A tyrosine on one of the target's helices draws more binder side chains around it than any other residue in the site. The target is an ankyrin repeat domain-containing protein from an unclassified Mesorhizobium, possibly just one domain of it, and the binder is a 90-residue minibinder.

Target sequence: MRIIKIFSVISITAIISGYCDRGGDLFDAIISKNTDKAEAALKSGYDANCTTTDGVTPLLAAVNGKDISMVELILKYNGNPNTTYGGASPLYFAAIANCVECAQKIISYGGRFLADPVQISYLKNYKHTESAFWQSIISKDSKKN

Starting binder: DEYTFEELEERGLKKAEELIEDFRLKEENVKIKKRRETRRINGKETPVVRVLIYVYENGKLRLKIIIDVYPKNIIVRPPPATPKSVKEAQ

A model of the two together, with the target as the first chain:
């Protein structure tokens, strides 16, 4: 009886909030790198901006996997290029993954580099961000300062 | 489809070693933990390994990196936000 009432409220809230079900087709397709299955899930109404219980979004997972086709698919279905995990945007994840193509797609959809000071301090010492491409992105606001 | 926990642990630990090198972290400041998990993926009970990297500076936790190792994917997450009181005390 108690569990049934809780599930009813949670179901309504989940529809509004856009959950990624842990057994959900969209997240499973992304983790499995199955772009056709991910597109079918998005077409069937799965929210491109859903989150797992760990706070991972479809876009963040696709960037971590360096799955360019998946990154573009999620962005095409209105995945937020400025979503955050722990204050970090998808461009921060692309830098950690050293995925230039992911970053270029994210930028083309209006993605900005966002990270907190601790994240930035460790990223400045990161081997793969020494290139001109990453330096321009990480120090984008340096012109204002 | 026959991914053992041992294979996923080996991949996760290798990824952790790469991140430690790439972030130029001192190994004396790093603690690594690993956990085995089973998750339902595409309707199938699937082994997953989580590797955690804890980075300390001056005895203080500065960075936590979570590595989730799936059969076909590795998800690396940035550190959790430091508690506000800890950040302000620095």
């Amino acid at each position: 009886m108690r569990i049934i009432k809780i599930f009813s409220v949670i179901s309504i809230t989940a529809i509004i909030s856009g959950y990624c079900d842990r057994g959900g087709d969209l997240f499973d397709a992304i983790i499995s790198k199955n772009t056709d299955k991910a597109e079918a899930a998005l077409k069937s109404g799965y929210d491109a901006n859903c989150t797992t219980t760990d706070g991972v979004t479809p876009l963040l997972a696709a960037v971590n996997g360096k799955d360019i086709s998946m990154v573009e698919l999620i962005l095409k279905y209105n995945g937020n290029p400025n979503t955050t995990y722990g204050g970090a945007s998808p461009l921060y994840f692309a830098a950690i993954a050293n995925c230039v193509e992911c970053a270029q797609k994210i930028i083309s959809y209006g993605g900005r580099f966002l990270a907190d000071p601790v994240q930035i301090s460790y990223l400045k010492n990161y081997k793969h961000t020494e290139s001109a491409f990453w330096q321009s992105i990480i120090s984008k606001d340096s012109k204002k300062n | 489809d026959e991914y053992t926990f041992e294979e996923l642990e080996e991949r996760g630990l290798k990824k952790a070693e790469e991140l430690i090198e790439d972030f130029r972290l001192k190994e004396e400041n790093v603690k690594i933990k690993k956990r085995r998990e089973t998750r339902r993926i595409n309707g199938k009970e699937t082994p997953v390994v989580r590797v955690l990297i804890y980075v300390y500076e001056n005895g203080k936790l500065r960075l936590k990196i979570i590595i989730d190792v799936y059969p076909k994917n590795i998800i690396v997450r940035p550190p959790p936000a430091t508690p506000k009181s800890v950040k302000e005390a620095q």

That tyrosine is Y122, and the binder's F23, L25, V55, E57, R62 and L63 all meet it. Nearby, the end of the binder's first helix rests against the target's Y126, K127 and H128, while its fourth strand runs from the target's I31 to Y85 and F93. Each replacement is made on the working design, the best so far, and compared with it. All structures and outcomes here come from a model's predictions and remain untested by experiment.

## Design 1: I74→S

I74→S, on the binder's fourth strand, is predicted to be severely damaging. The isoleucine only grazes the target's N64, yet with serine the model cannot place the binder reliably. So small a contact does not explain the result; the isoleucine may instead support the binder's own fold.

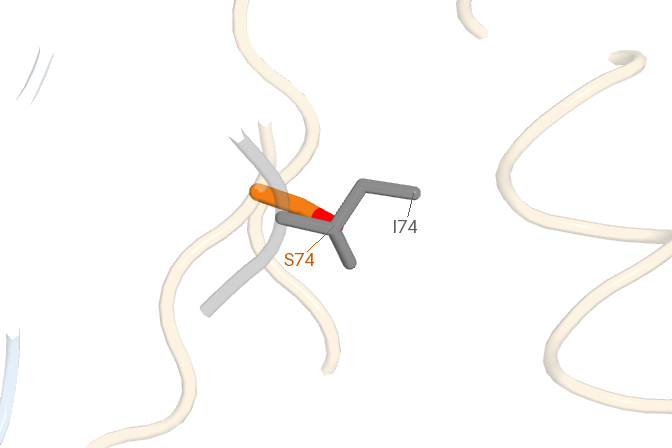
I74→S laid onto the earlier pose, with the old side chain gray and the new one orange; target residues, blue in these close-ups, are too distant to appear here. Dashes in these pictures mark polar contacts in a single prediction; the description keeps to bonds found in a majority of the models.

## Design 2: L25→M

With L25→M in a binder loop, predicted binding is sharply reduced. Leucine lies against the target's Y122, whereas methionine finds no lasting partner. The binder's R62 also leaves Y122, and its D22 stops packing against H128. The branched leucine probably fits here better than a flexible chain of similar greasiness.

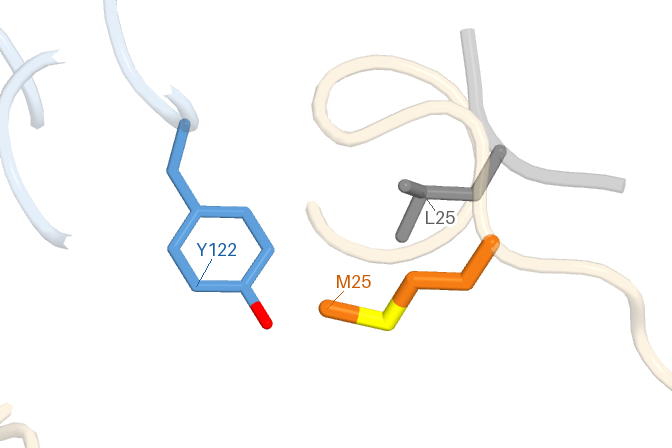
L25→M beside the target's Y122.

## Design 3: R24→L

In the same loop, R24→L is expected to hurt badly. Leucine still touches the target's N125 but cannot make arginine's salt bridge to E130. The binder's D22 also loses its hydrogen bonds to K127 and H128, which suggests that the charge pair steadies this whole edge of the interface.

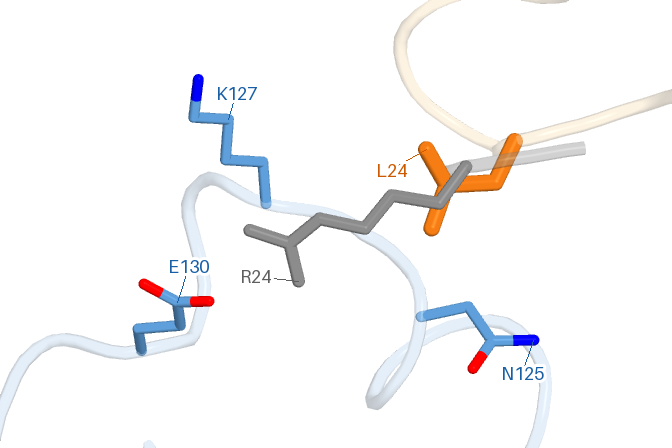
R24→L with the target's N125, K127 and E130.

## Design 4: R77→D

Predicted binding falls steeply with R77→D on the fourth strand. Arginine lies against the target's D54, V56 and Y85 and hydrogen-bonds to Y85. With aspartate, no dependable complex emerges. A short, negative side chain probably lacks the reach for this surface and may be repelled by D54.

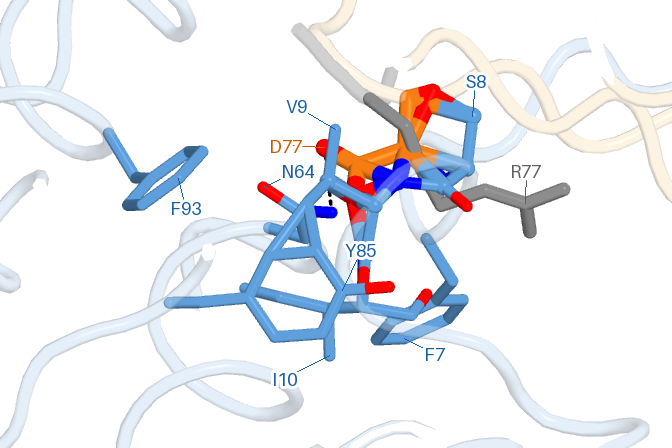
R77→D with target residues including N64, Y85 and F93.

## Design 5: D22→P

D22→P, in the binder's first helix, is predicted to be very damaging. Aspartate nestles against the target's Y126, K127 and H128, with a backbone hydrogen bond to K127 and another bond to H128. The proline design has no trustworthy placement. Proline lacks both a backbone NH and a polar side chain, and it may distort the helix.

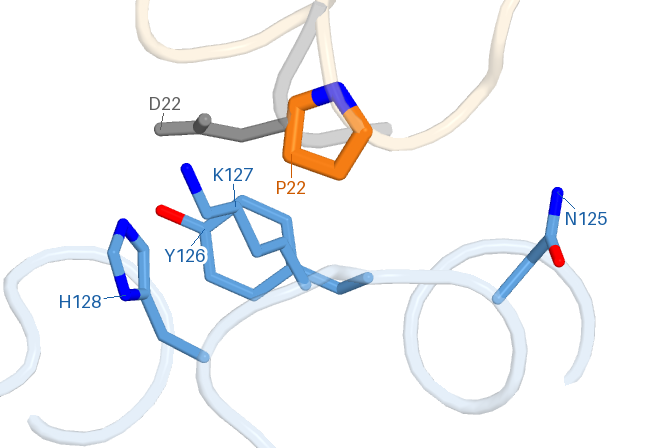
D22→P laid onto the earlier pose, near the target's N125, Y126, K127 and H128.

## Design 6: V55→L

On the second strand, V55→L is predicted to be tolerated. Valine touches the target's Y122, but leucine does not do so consistently, and the binder's L25, E57 and R62 lose their contacts with that ring too. Why these losses cost so little is unclear. With no gain, the working design keeps valine.

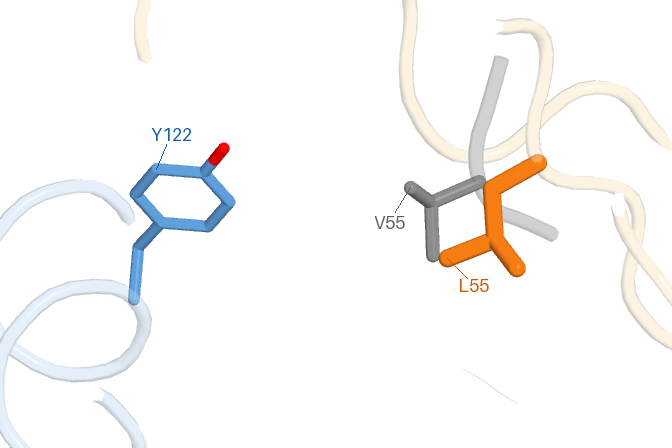
V55→L beside the target's Y122.

## Design 7: N73→M

N73→M, on the fourth strand, is expected to help. Asparagine touches the target's I31 and hydrogen-bonds to the backbone of I30 and I31. Methionine trades those bonds for packing against I30, I31, K33 and G65. The binder's I41 now reaches I31, Y70 gains F27, and I75 shifts from I31 to F27. Broader nonpolar contact may account for the gain in this setting, and M73 enters the working design.

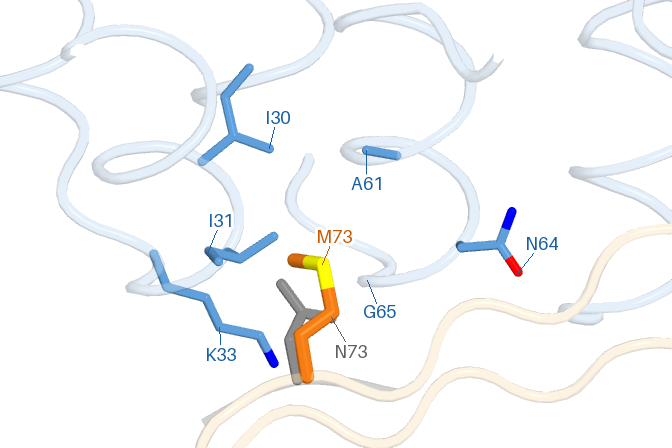
N73→M among the target's I30, I31, K33, A61, N64 and G65.

## Design 8: V55→N

V55→N is expected to hurt considerably. Asparagine loses valine's contact with the target's Y122, and the binder's D22 loses its hydrogen bonds to K127 and H128, though L19, F23 and P79 pick up contacts. Leucine also let go of Y122 without penalty, so the likelier problem is a polar group unsettling a nonpolar part of the binder.

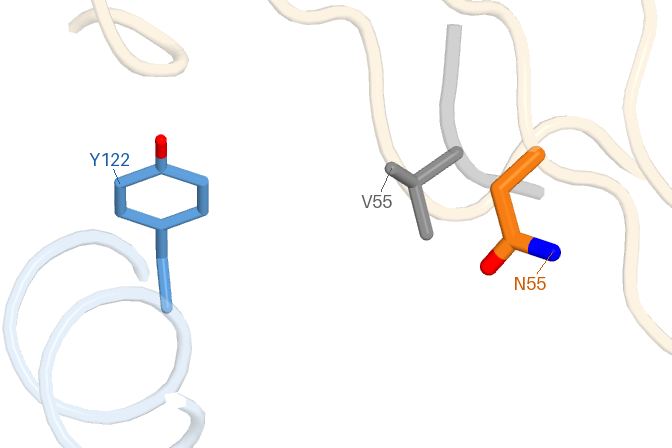
V55→N beside the target's Y122.

## Design 9: I75→V

Predicted binding is reduced by I75→V on the fourth strand. Isoleucine touches the target's F27, A61 and N64, while valine retains only N64. One carbon fewer seems to leave the side chain short of the two nonpolar partners.

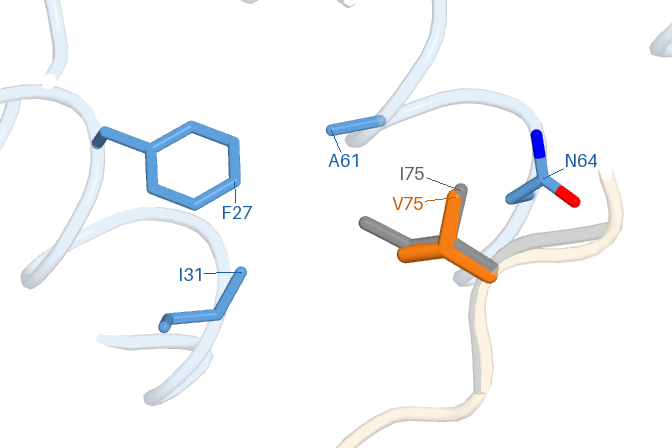
I75→V with the target's F27, I31, A61 and N64.

## Design 10: I41→H

I41→H, on the first strand, leaves predicted binding essentially unchanged. Isoleucine rests on the target's D28 and I31; histidine instead touches G24 and hydrogen-bonds to D25. The binder's N42 follows, exchanging bonds to D28 and S32 for one to D25. The two arrangements appear about equivalent, and I41 stays.

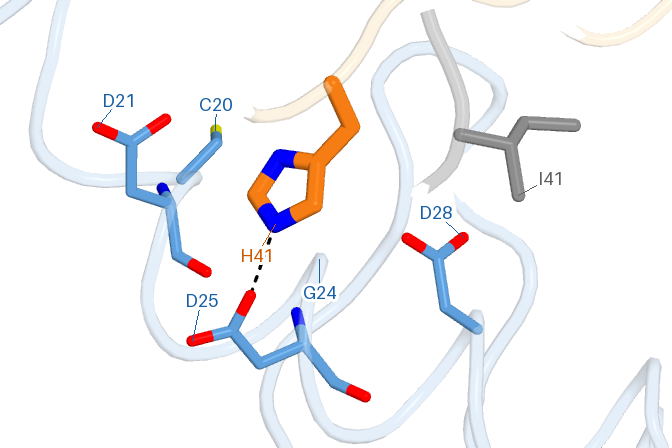
I41→H, with the old binder laid onto the new pose, near the target's G24, D25 and D28.

## Design 11: R77→P

R77→P is predicted to be highly damaging. Arginine's contacts with the target's D54, V56 and Y85 give way to a complex the model cannot settle on. Like aspartate, proline offers neither length nor positive charge, and it may also disrupt the strand.

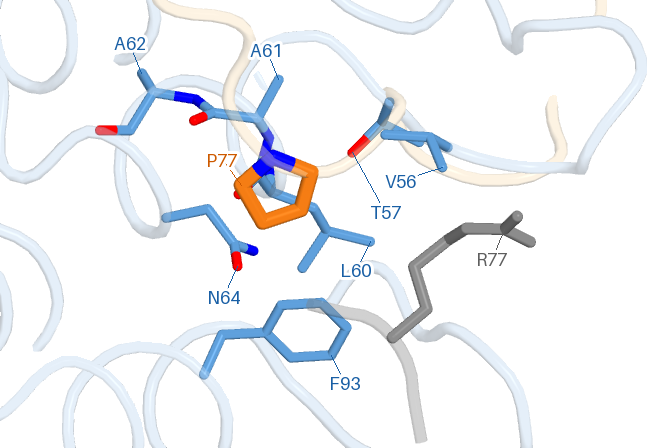
R77→P laid onto the earlier pose, near target residues including V56, L60 and F93.

## Design 12: P79→L

Farther along that strand, P79→L is predicted to be strongly advantageous. Proline's backbone hydrogen-bonds to the target's Q119, whereas leucine lies against Y85. The binder's R77 gains L60 and F93, and P78 gains I96, although I75 leaves F27 and N42 stops packing against D28. A larger nonpolar side chain on a freer backbone probably lets the strand settle onto this hydrophobic surface. L79 joins M73 in the working design.

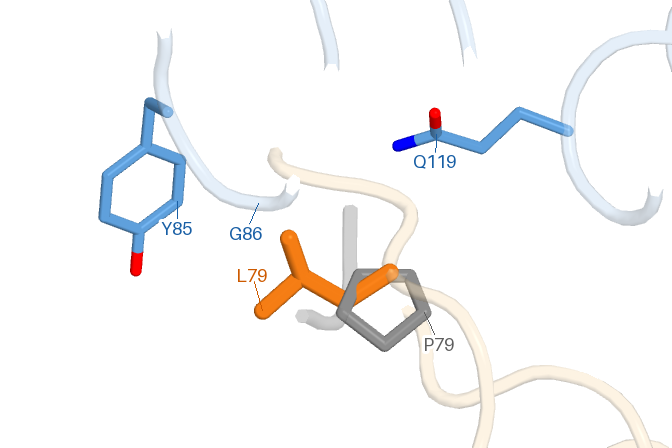
P79→L with the target's Y85, G86 and Q119.

## Design 13: R24→K

The loop replacement R24→K is expected to make little difference. Lysine keeps the salt bridge to the target's E130 and touches N125, in place of arginine's hydrogen bond to the N125 backbone. The binder's R77 slips off L60. Set beside the leucine result, this points to positive charge as the important feature. R24 is retained.

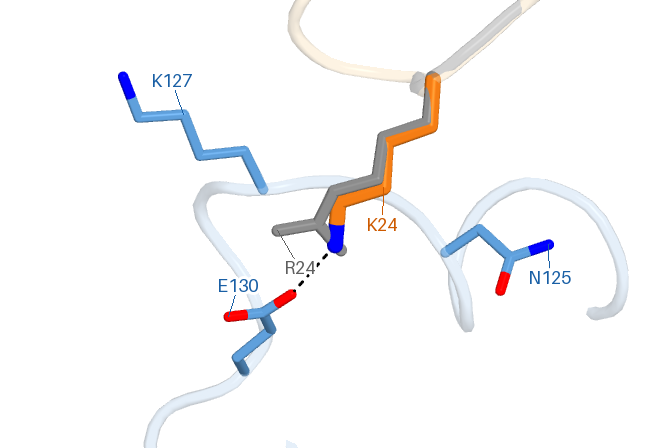
R24→K with the target's N125, K127 and E130.

## Design 14: M73→N

Predicted binding is about the same after the reversal M73→N. Asparagine touches the target's I31 and bonds to the I30 backbone, giving up methionine's wider packing, and the binder's R77 leaves L60. Methionine's earlier advantage does not reappear, perhaps because it matters less once L79 is present. The working design still carries M73.

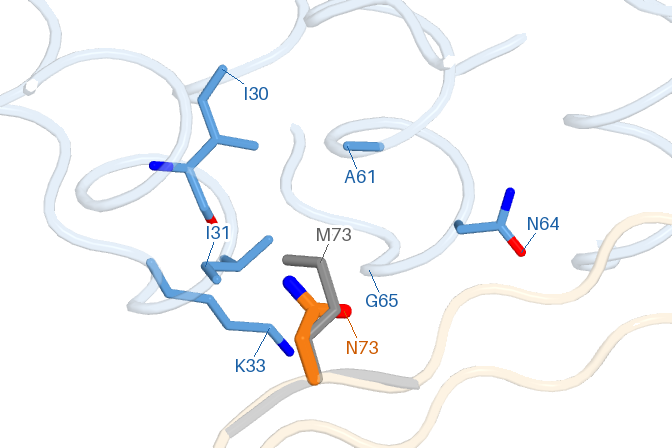
M73→N among the target's I30, I31, K33, A61, N64 and G65.

## Design 15: R77→K

R77→K is predicted to be tolerated. Arginine now touches the target's V56, L60, Y85 and F93 and hydrogen-bonds to Y85, while lysine keeps only the packing against Y85. Unlike aspartate and proline, both are long and positive, which may matter more than the individual contacts, though lysine alone is tried alongside L79. Arginine remains.

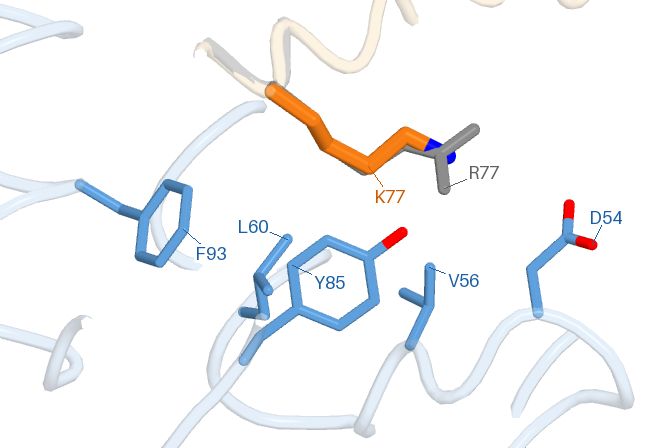
R77→K with the target's D54, V56, L60, Y85 and F93.

## Design 16: R40→K

With R40→K on the first strand, predicted binding holds level. Either side chain merely brushes the target's D28 and the charge is preserved, so little changes at the interface. The replacement is not adopted.

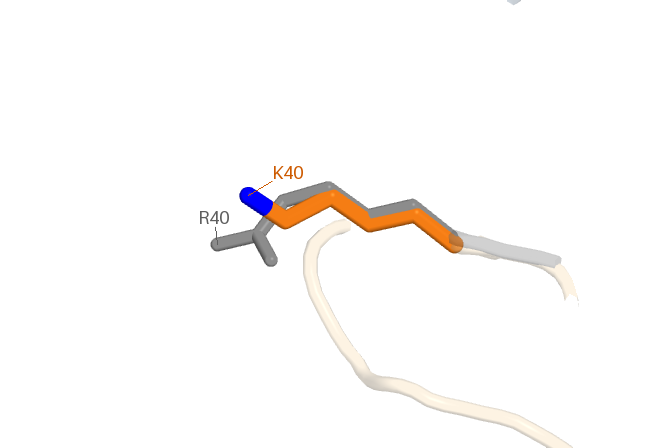
R40→K, with no target residue near enough to be drawn.

## Design 17: M73→T

M73→T is expected neither to help nor to hurt. Threonine gives up the target's I30, K33 and G65 but touches I31 and hydrogen-bonds to its backbone. The binder's E21 gains a salt bridge to K127 as D22 stops packing there, and I75 regains F27. These changes seem to balance, and methionine is kept.

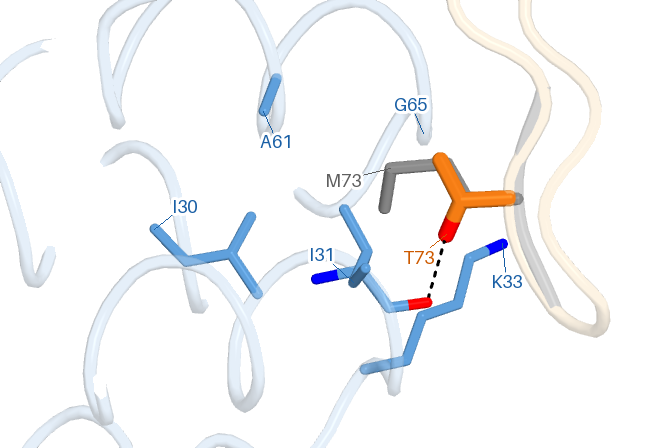
M73→T among the target's I30, I31, K33, A61 and G65.

## Design 18: Y70→F

On the third strand, Y70→F leaves predicted binding unchanged. Both rings lie against the target's F27 and I31, so the hydroxyl appears dispensable. The working design keeps tyrosine.

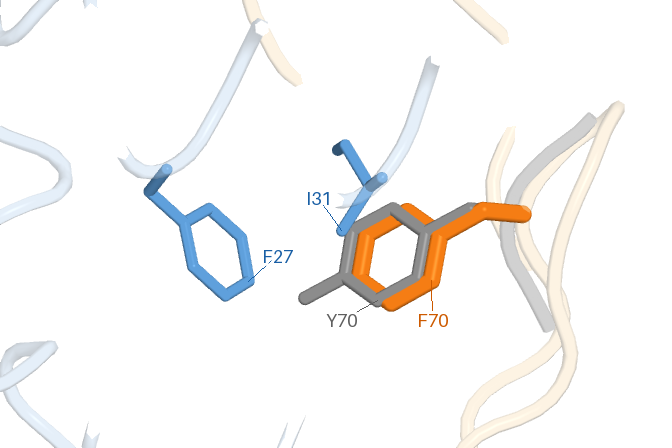
Y70→F with the target's F27 and I31.

## Design 19: M73→Q

M73→Q is predicted to be tolerated, without a gain. Glutamine preserves methionine's contacts with the target's I31 and G65, loses I30 and K33, and hydrogen-bonds to the A61 backbone. As with asparagine and threonine, a polar bond seems to offset the lost packing, and M73 stays.

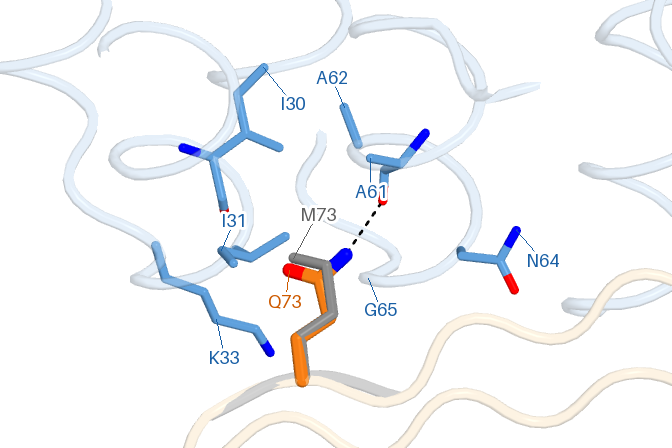
M73→Q among target residues including I31, A61 and G65.

## What the target wants

The best design carries N73→M and P79→L. Its predicted binding is much improved over the start, and the model is confident of its interface.

Final binder: DEYTFEELEERGLKKAEELIEDFRLKEENVKIKKRRETRRINGKETPVVRVLIYVYENGKLRLKIIIDVYPKMIIVRPLPATPKSVKEAQ

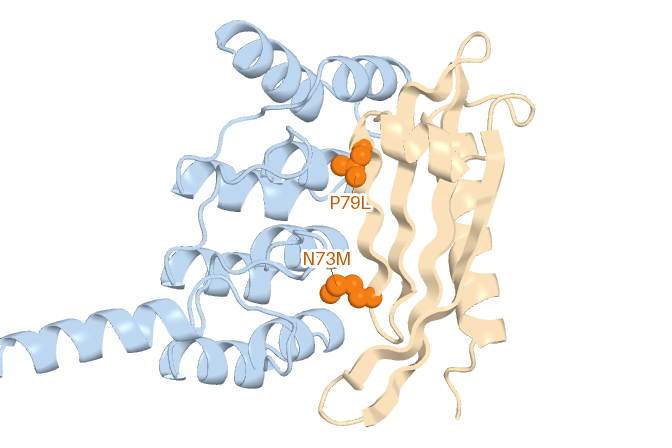
The final complex, with the target pale blue, the binder pale orange and the side chains that differ from the start as orange spheres.

The predictions favor a fourth strand that covers the target's nonpolar surface: leucine at binder position 79 against Y85, isoleucine at 75 reaching A61, and a long, positive side chain at 77 beside Y85. Position 73 is more permissive. Methionine is favored at first, but with L79 present, asparagine, threonine and glutamine do about as well, all touching the target's I31.

Around the target's Y122, the predictions favor leucine at binder position 25 and valine or leucine at 55. At the neighboring edge, they favor D22 bonded to the target's K127 and H128, and arginine or lysine at 24 paired with E130. There is latitude at binder position 70 for either aromatic ring tried, at 40 for lysine and at 41 for histidine.

The predictions argue against proline at binder positions 22 and 77, aspartate at 77, loss of the charge at 24, methionine at 25, asparagine at 55 and a shorter side chain at 75. They also favor keeping isoleucine over serine at 74, even though that residue hardly meets the target.